User: The target is coenzyme PQQ synthesis protein D from Candidatus Jettenia.

Target sequence: MIVKSKFPCRDEQCMWRVVENEAIIFSEEGQWLHQLNDMGTEIWNMCDGTLNFTEITDKICDKFDVEREVAEADIQSFIDELSKKGLITLKE

Starting minibinder: GYHIYRLKNGSEDEVMIFPEGALVTYKFSKGNIELVYEKIAEILKKPISAKEQEEEIRRLLKEYQ

All structures here are predicted, and the binding outcomes are computed from them rather than measured.

The first candidate is I33F, where binder Ile33 rests against target Gln31. Is binding better after this change, or not?

Advisor: Not better; predicted binding is about unchanged. The ring adds contacts with target Phe26 and Glu28 to no evident benefit, so the starting sequence remains the working design.

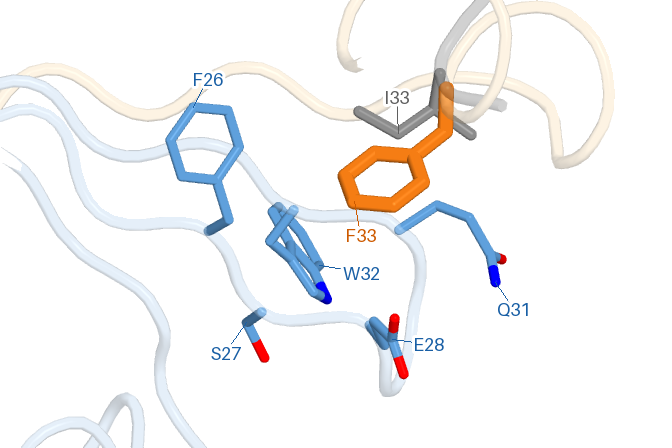
I33F near target Phe26, Glu28 and Gln31, with the old side chain gray, the new one orange and target residues blue. Throughout, dashed lines are the polar contacts of just the one model drawn; the text goes by what most predictions agree on, which may be fewer bonds.

User: Binder Tyr26 pairs backbones with target Leu33 and hydrogen-bonds to Gln35, while binder Ser29 grazes target Gln31. Does Y26R with S29V favour or disfavour binding?

Advisor: It does neither in the prediction. Arginine keeps both hydrogen-bond partners, which may explain the tolerance, and valine makes no lasting contact.

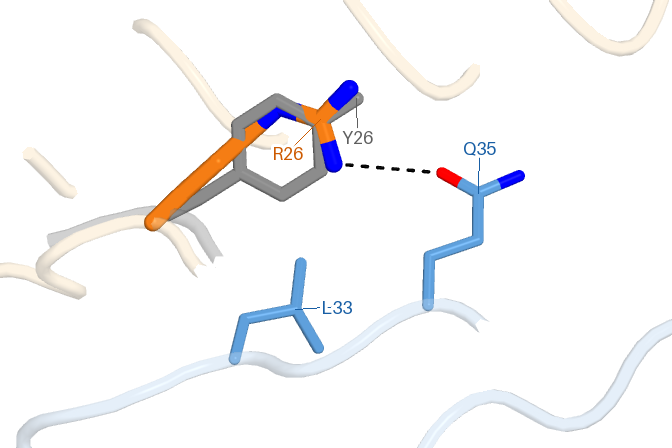
Y26R beside target Leu33 and Gln35.

User: Binder Leu23 touches target His34, Leu36, Glu81 and Lys85; binder Thr25 touches target Trp32 and hydrogen-bonds to His34. What happens with L23Y and T25V?

Advisor: Binding probably deteriorates, and no reliable bound arrangement is predicted. Tyrosine may crowd the site, and valine lacks threonine's hydrogen-bonding hydroxyl, but neither can be blamed alone.

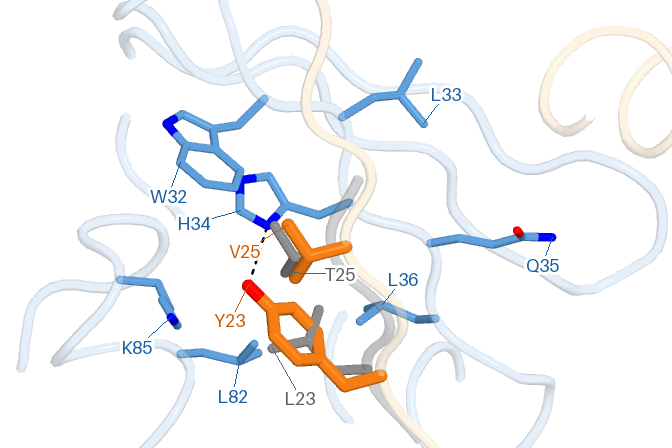
L23Y and T25V near target Trp32, His34, Leu36 and Lys85.

User: Back at binder Ile33, against target Gln31, is binding better after I33H?

Advisor: No, it is predicted to stay level. Histidine touches the same glutamine, a contact that seems undemanding.

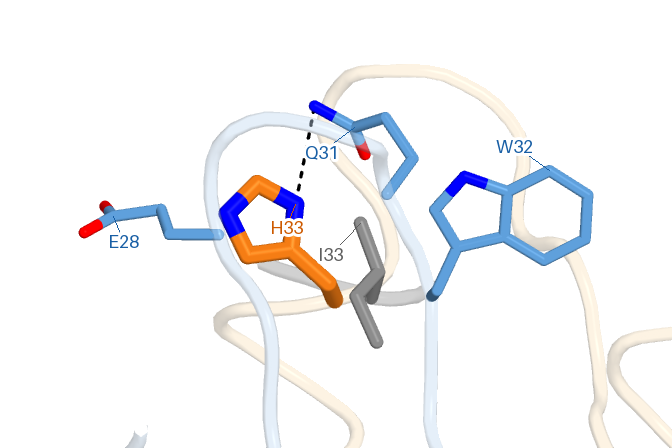
I33H near target Glu28, Gln31 and Trp32.

User: Binder Leu7 lies in a loop against target Lys63 and Phe64. Comment on whether L7K favours or disfavours binding.

Advisor: It does neither, as modelled. Lysine keeps the Phe64 contact but sits near the like charge of Lys63, perhaps tolerated because both side chains are flexible.

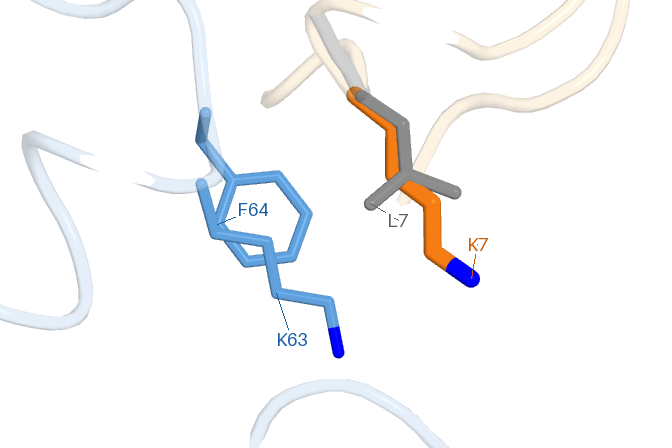
L7K beside target Lys63 and Phe64.

User: What happens with L7W, V24F, K27I and A50D? Besides that same leucine, these replace binder Val24, backbone-paired with target Gln35; binder Lys27, against target Trp32; and binder Ala50, without steady contact.

Advisor: Predicted binding deteriorates, with no dependable placement of the binder. The large rings might not fit, but there are no contacts to identify a cause.

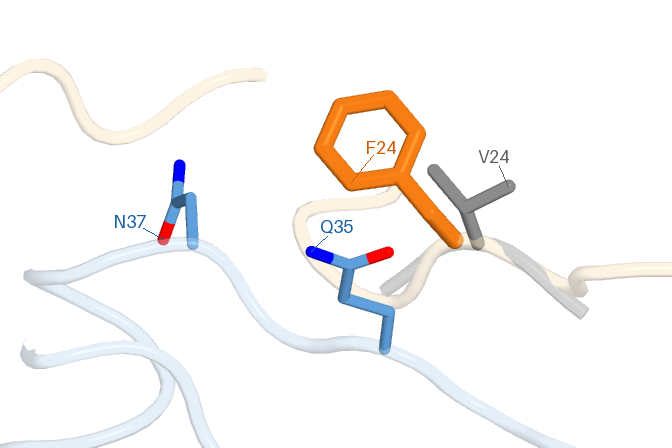
V24F near target Gln35 and Asn37.

User: Tyr37, on the binder's first helix, leans on target Phe26. Is binding better after Y37F, or not?

Advisor: Better, yes, by prediction, and this becomes the working design. The ring now meets target Arg17 and Ile24, while binder Phe28 gains target Phe26 and Trp32. Shedding the hydroxyl probably lets the ring settle against a nonpolar surface.

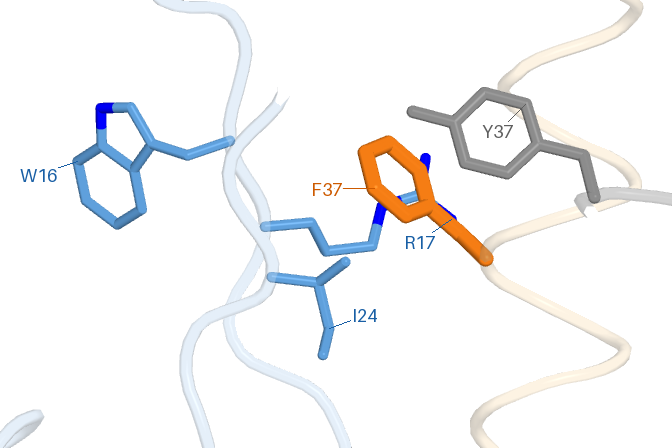
Y37F near target Trp16, Arg17 and Ile24, with the old binder overlaid on the new pose.

User: Binder Ala22 pairs backbones with target Asn37 and touches Phe78. Does A22S favour or disfavour binding?

Advisor: Neither is predicted. Serine keeps both interactions and seems small enough to fit.

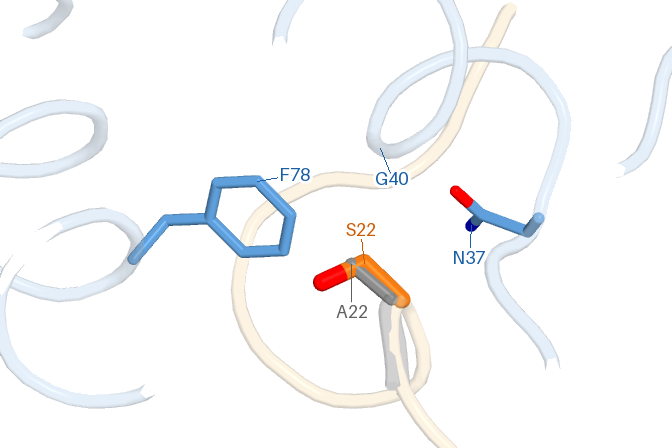
A22S near target Asn37, Gly40 and Phe78.

User: What happens with L23I, K27P, L44K and E54N? Binder Leu23 currently touches target Leu36 and Lys85, Lys27 touches target Trp32, Leu44 touches target Glu20 and Glu22, and Glu54 has no steady partner.

Advisor: Predicted binding improves, and all four carry forward. Isoleucine adds target His34 and Glu81, proline keeps Trp32, lysine forms a salt bridge with Glu22, and asparagine hydrogen-bonds to Gln35. A positive charge plausibly suits that acidic patch, though no single change can take the credit.

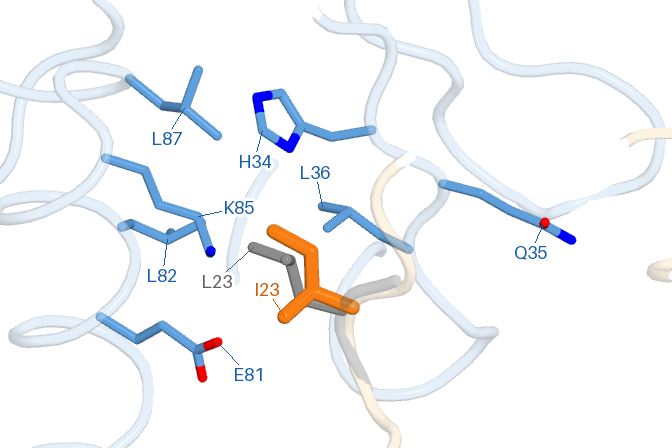
L23I among target His34, Leu36, Glu81 and Lys85.

User: Binder Met16 contacts target Asp38, Met39 and Phe64, and binder Val36 brushes target Leu33. Is binding better after M16Y with V36A?

Advisor: Yes, it is predicted to be better, and both join the working design. Tyrosine keeps methionine's partners, alanine grazes target Phe26, and binder Ile33 and Phe37 gain contact with that ring. Either the broad aromatic face or a closer-fitting helix could be responsible.

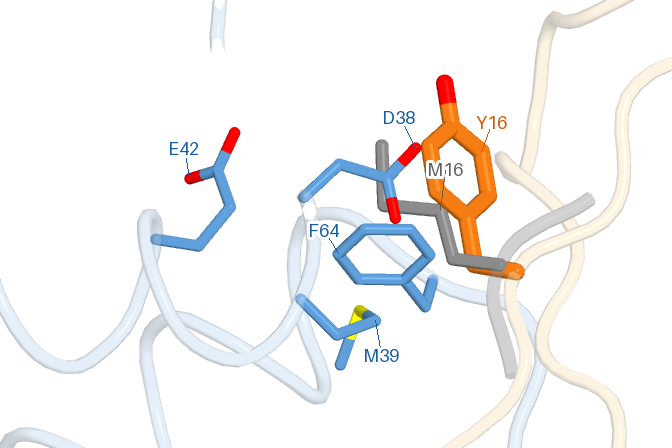
M16Y near target Asp38, Met39 and Phe64.

User: Binder Tyr26 now holds only its backbone bond to target Leu33. Does Y26F favour or disfavour binding?

Advisor: It does neither in the model. Phenylalanine keeps the bond and adds packing against that leucine, so the hydroxyl seems dispensable.

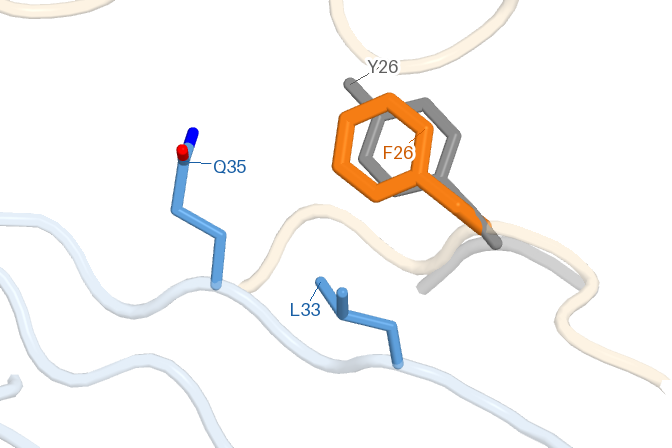
Y26F beside target Leu33 and Gln35.

User: Binder Phe28 nestles against target Phe26, Trp32 and Leu33 and pairs backbones with Gln31; binder Ala41 skims target Val19. What happens with F28Y and A41G?

Advisor: Binding is expected to stay level. Tyrosine loses Trp32 but keeps the rest, and glycine only brushes the target. Retaining an aromatic ring may suffice.

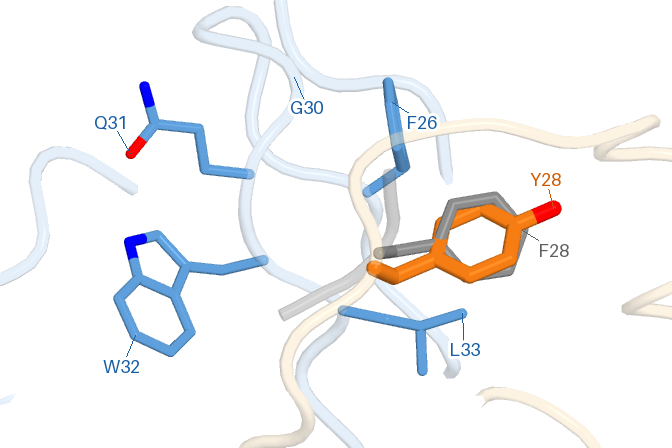
F28Y among target Phe26, Gln31, Trp32 and Leu33.

User: Binder Phe37 contacts target Trp16, Arg17, Ile24 and Phe26. Is binding better after F37K, or not?

Advisor: Not. It's predicted to be far worse. Lysine merely grazes target Met15, and binder Glu34 loses its salt bridge to target Arg17. A charged chain probably cannot replace a ring on this largely nonpolar patch, especially beside an arginine.

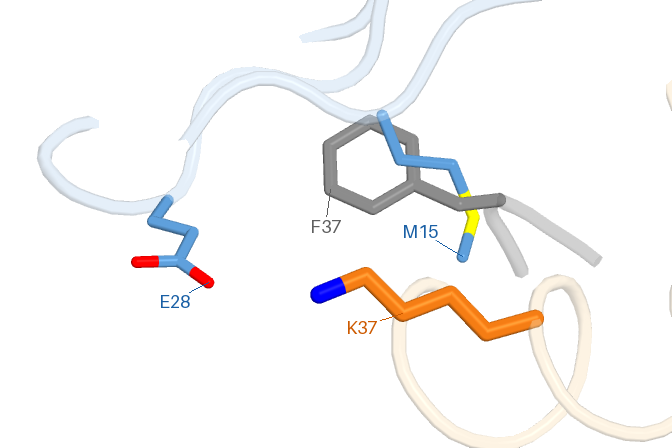
F37K with target Met15 and Glu28, the old binder overlaid on the new pose.

User: Binder Arg6 pairs backbones with target Asp65. Comment on whether R6Y favours or disfavours binding.

Advisor: It does neither, as computed. Tyrosine keeps the bond, presumably because only main-chain atoms are involved.

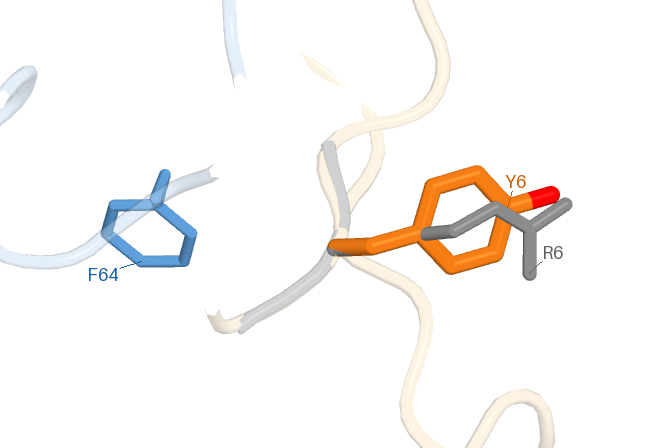
R6Y near target Phe64.

User: Binder Ile33 now sits against target Met15 and Phe26. What happens when the binder carries I33P?

Advisor: Predicted binding improves, and the working design takes the proline. Its partners are the same, so contacts don't explain the gain. Proline may steady the start of the helix, a backbone restraint that phenylalanine and histidine cannot supply.

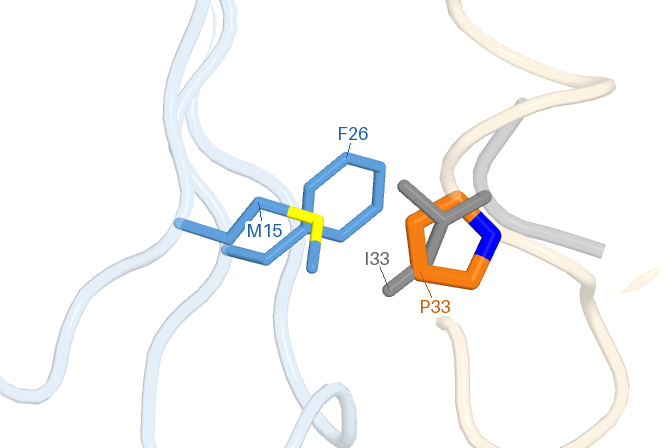
I33P beside target Met15 and Phe26.

User: Is binding better after L7V, F18Y, A22G and Y26S? Binder Phe18 sits among target Met39, Ile43, Asp74, Ile75 and Phe78. Binder Leu7 still meets target Lys63 and Phe64, Ala22 target Asn37 and Phe78, and Tyr26 target Leu33.

Advisor: No, predicted binding is much worse. Binder Tyr18 hydrogen-bonds to the target backbone but loses target Ile43 and Ile75. Valine loses target Lys63, glycine loses target Phe78, and serine keeps the backbone pairing. A hydroxyl in a greasy pocket is a plausible culprit, but it isn't tested alone.

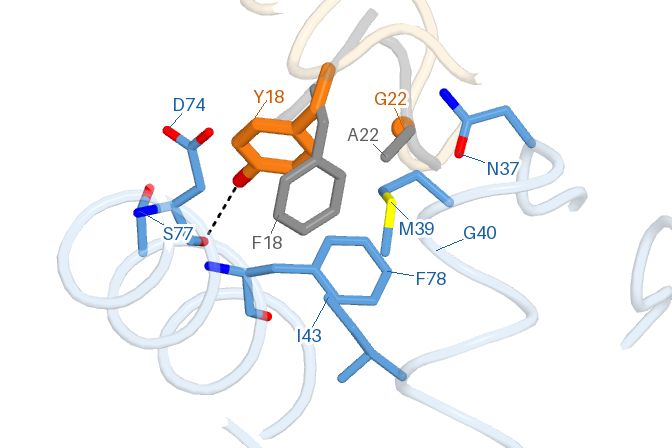
F18Y and A22G near target Asn37, Met39, Ile43, Asp74 and Phe78.

User: Binder Phe28 still lies against target Phe26, Trp32 and Leu33. Does F28L favour or disfavour binding?

Advisor: It strongly disfavours predicted binding. Leucine keeps all those partners, so the local contacts don't account for the drop. Since the tyrosine candidate holds level, this site probably needs a flat aromatic face.

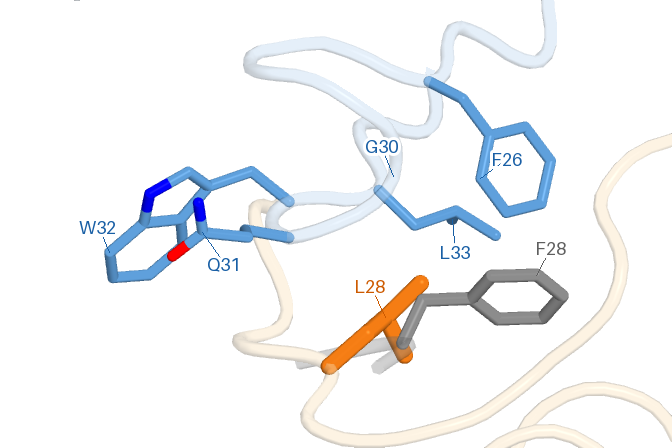
F28L among target Phe26, Trp32 and Leu33.

User: What happens with A22S on the current working design, where the alanine still meets target Asn37 and Phe78?

Advisor: Modelled binding again stays level. Both interactions persist, and the hydroxyl apparently adds nothing.

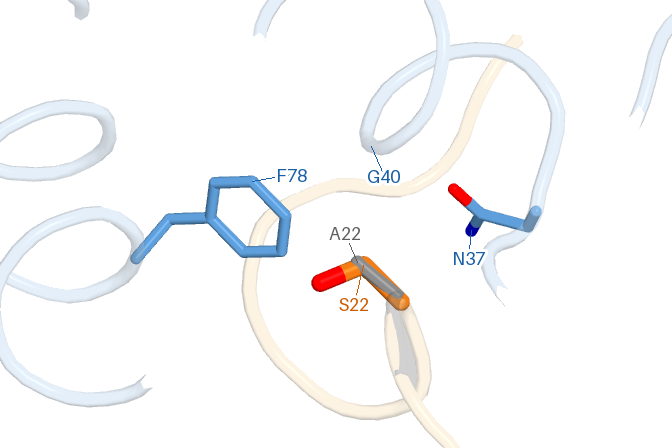
A22S beside target Asn37 and Phe78.

User: Binder Tyr26 is backbone-paired with target Leu33, and binder Tyr64 has no stable contact. Is binding better after Y26F with Y64L?

Advisor: Not better; about unchanged in the prediction. The pairing survives and the new leucine finds no partner, suggesting that neither tyrosine contributes much through its hydroxyl.

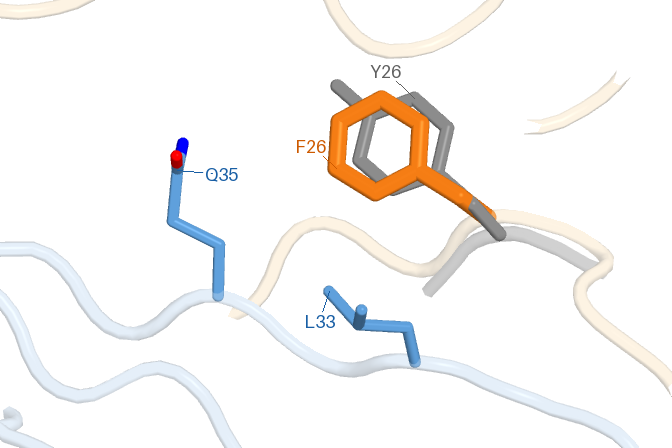
Y26F near target Leu33 and Gln35.

User: Which design comes out best overall?

Advisor: The one carrying M16Y, L23I, K27P, I33P, V36A, Y37F, L44K and E54N. It is predicted to bind far better than the start, with a confidently modelled interface.

Its sequence: GYHIYRLKNGSEDEVYIFPEGAIVTYPFSKGNPELAFEKIAEIKKKPISAKEQNEEIRRLLKEYQ

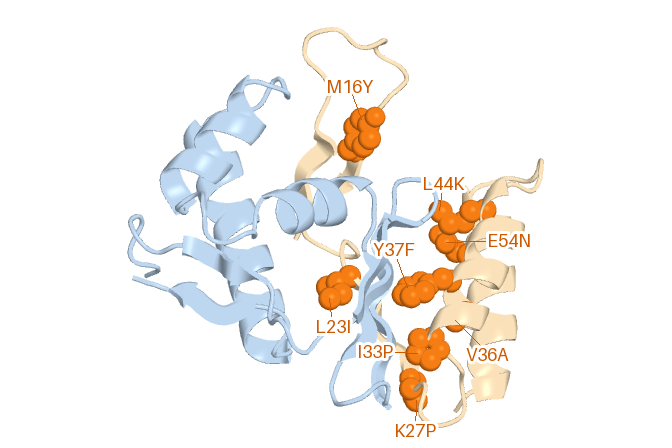
The final complex, with the target pale blue, the binder pale orange and side chains that differ from the start as orange spheres.

User: What does this target want from a binder?

Advisor: The predictions favour backbone pairing flanked by aromatic anchors. Binder positions 22, 24, 26 and 28 bond to the main chain of target Asn37, Gln35, Leu33 and Gln31. Position 37 does best with phenylalanine, against target Trp16, Arg17, Ile24 and Phe26, and position 28 wants an aromatic ring beside target Phe26 and Leu33.

Across the interface, binder Phe18 fills the pocket by target Ile43 and Phe78, while binder His3 and Tyr5, never varied, hydrogen-bond to target Asp74. Proline is favoured at binder position 33. Binder Tyr16, Ile23, Pro27, Ala36, Asn54 and Lys44, which pairs with target Glu22, have support only in combination. Positions 6, 7 and 26 tolerate some variety.

The predictions argue clearly against lysine at 37 and leucine at 28. More tentatively, because those candidates mix changes, they warn against a hydroxyl on the ring at 18, bulky rings at 23 or 24, and losing the hydroxyl at 25.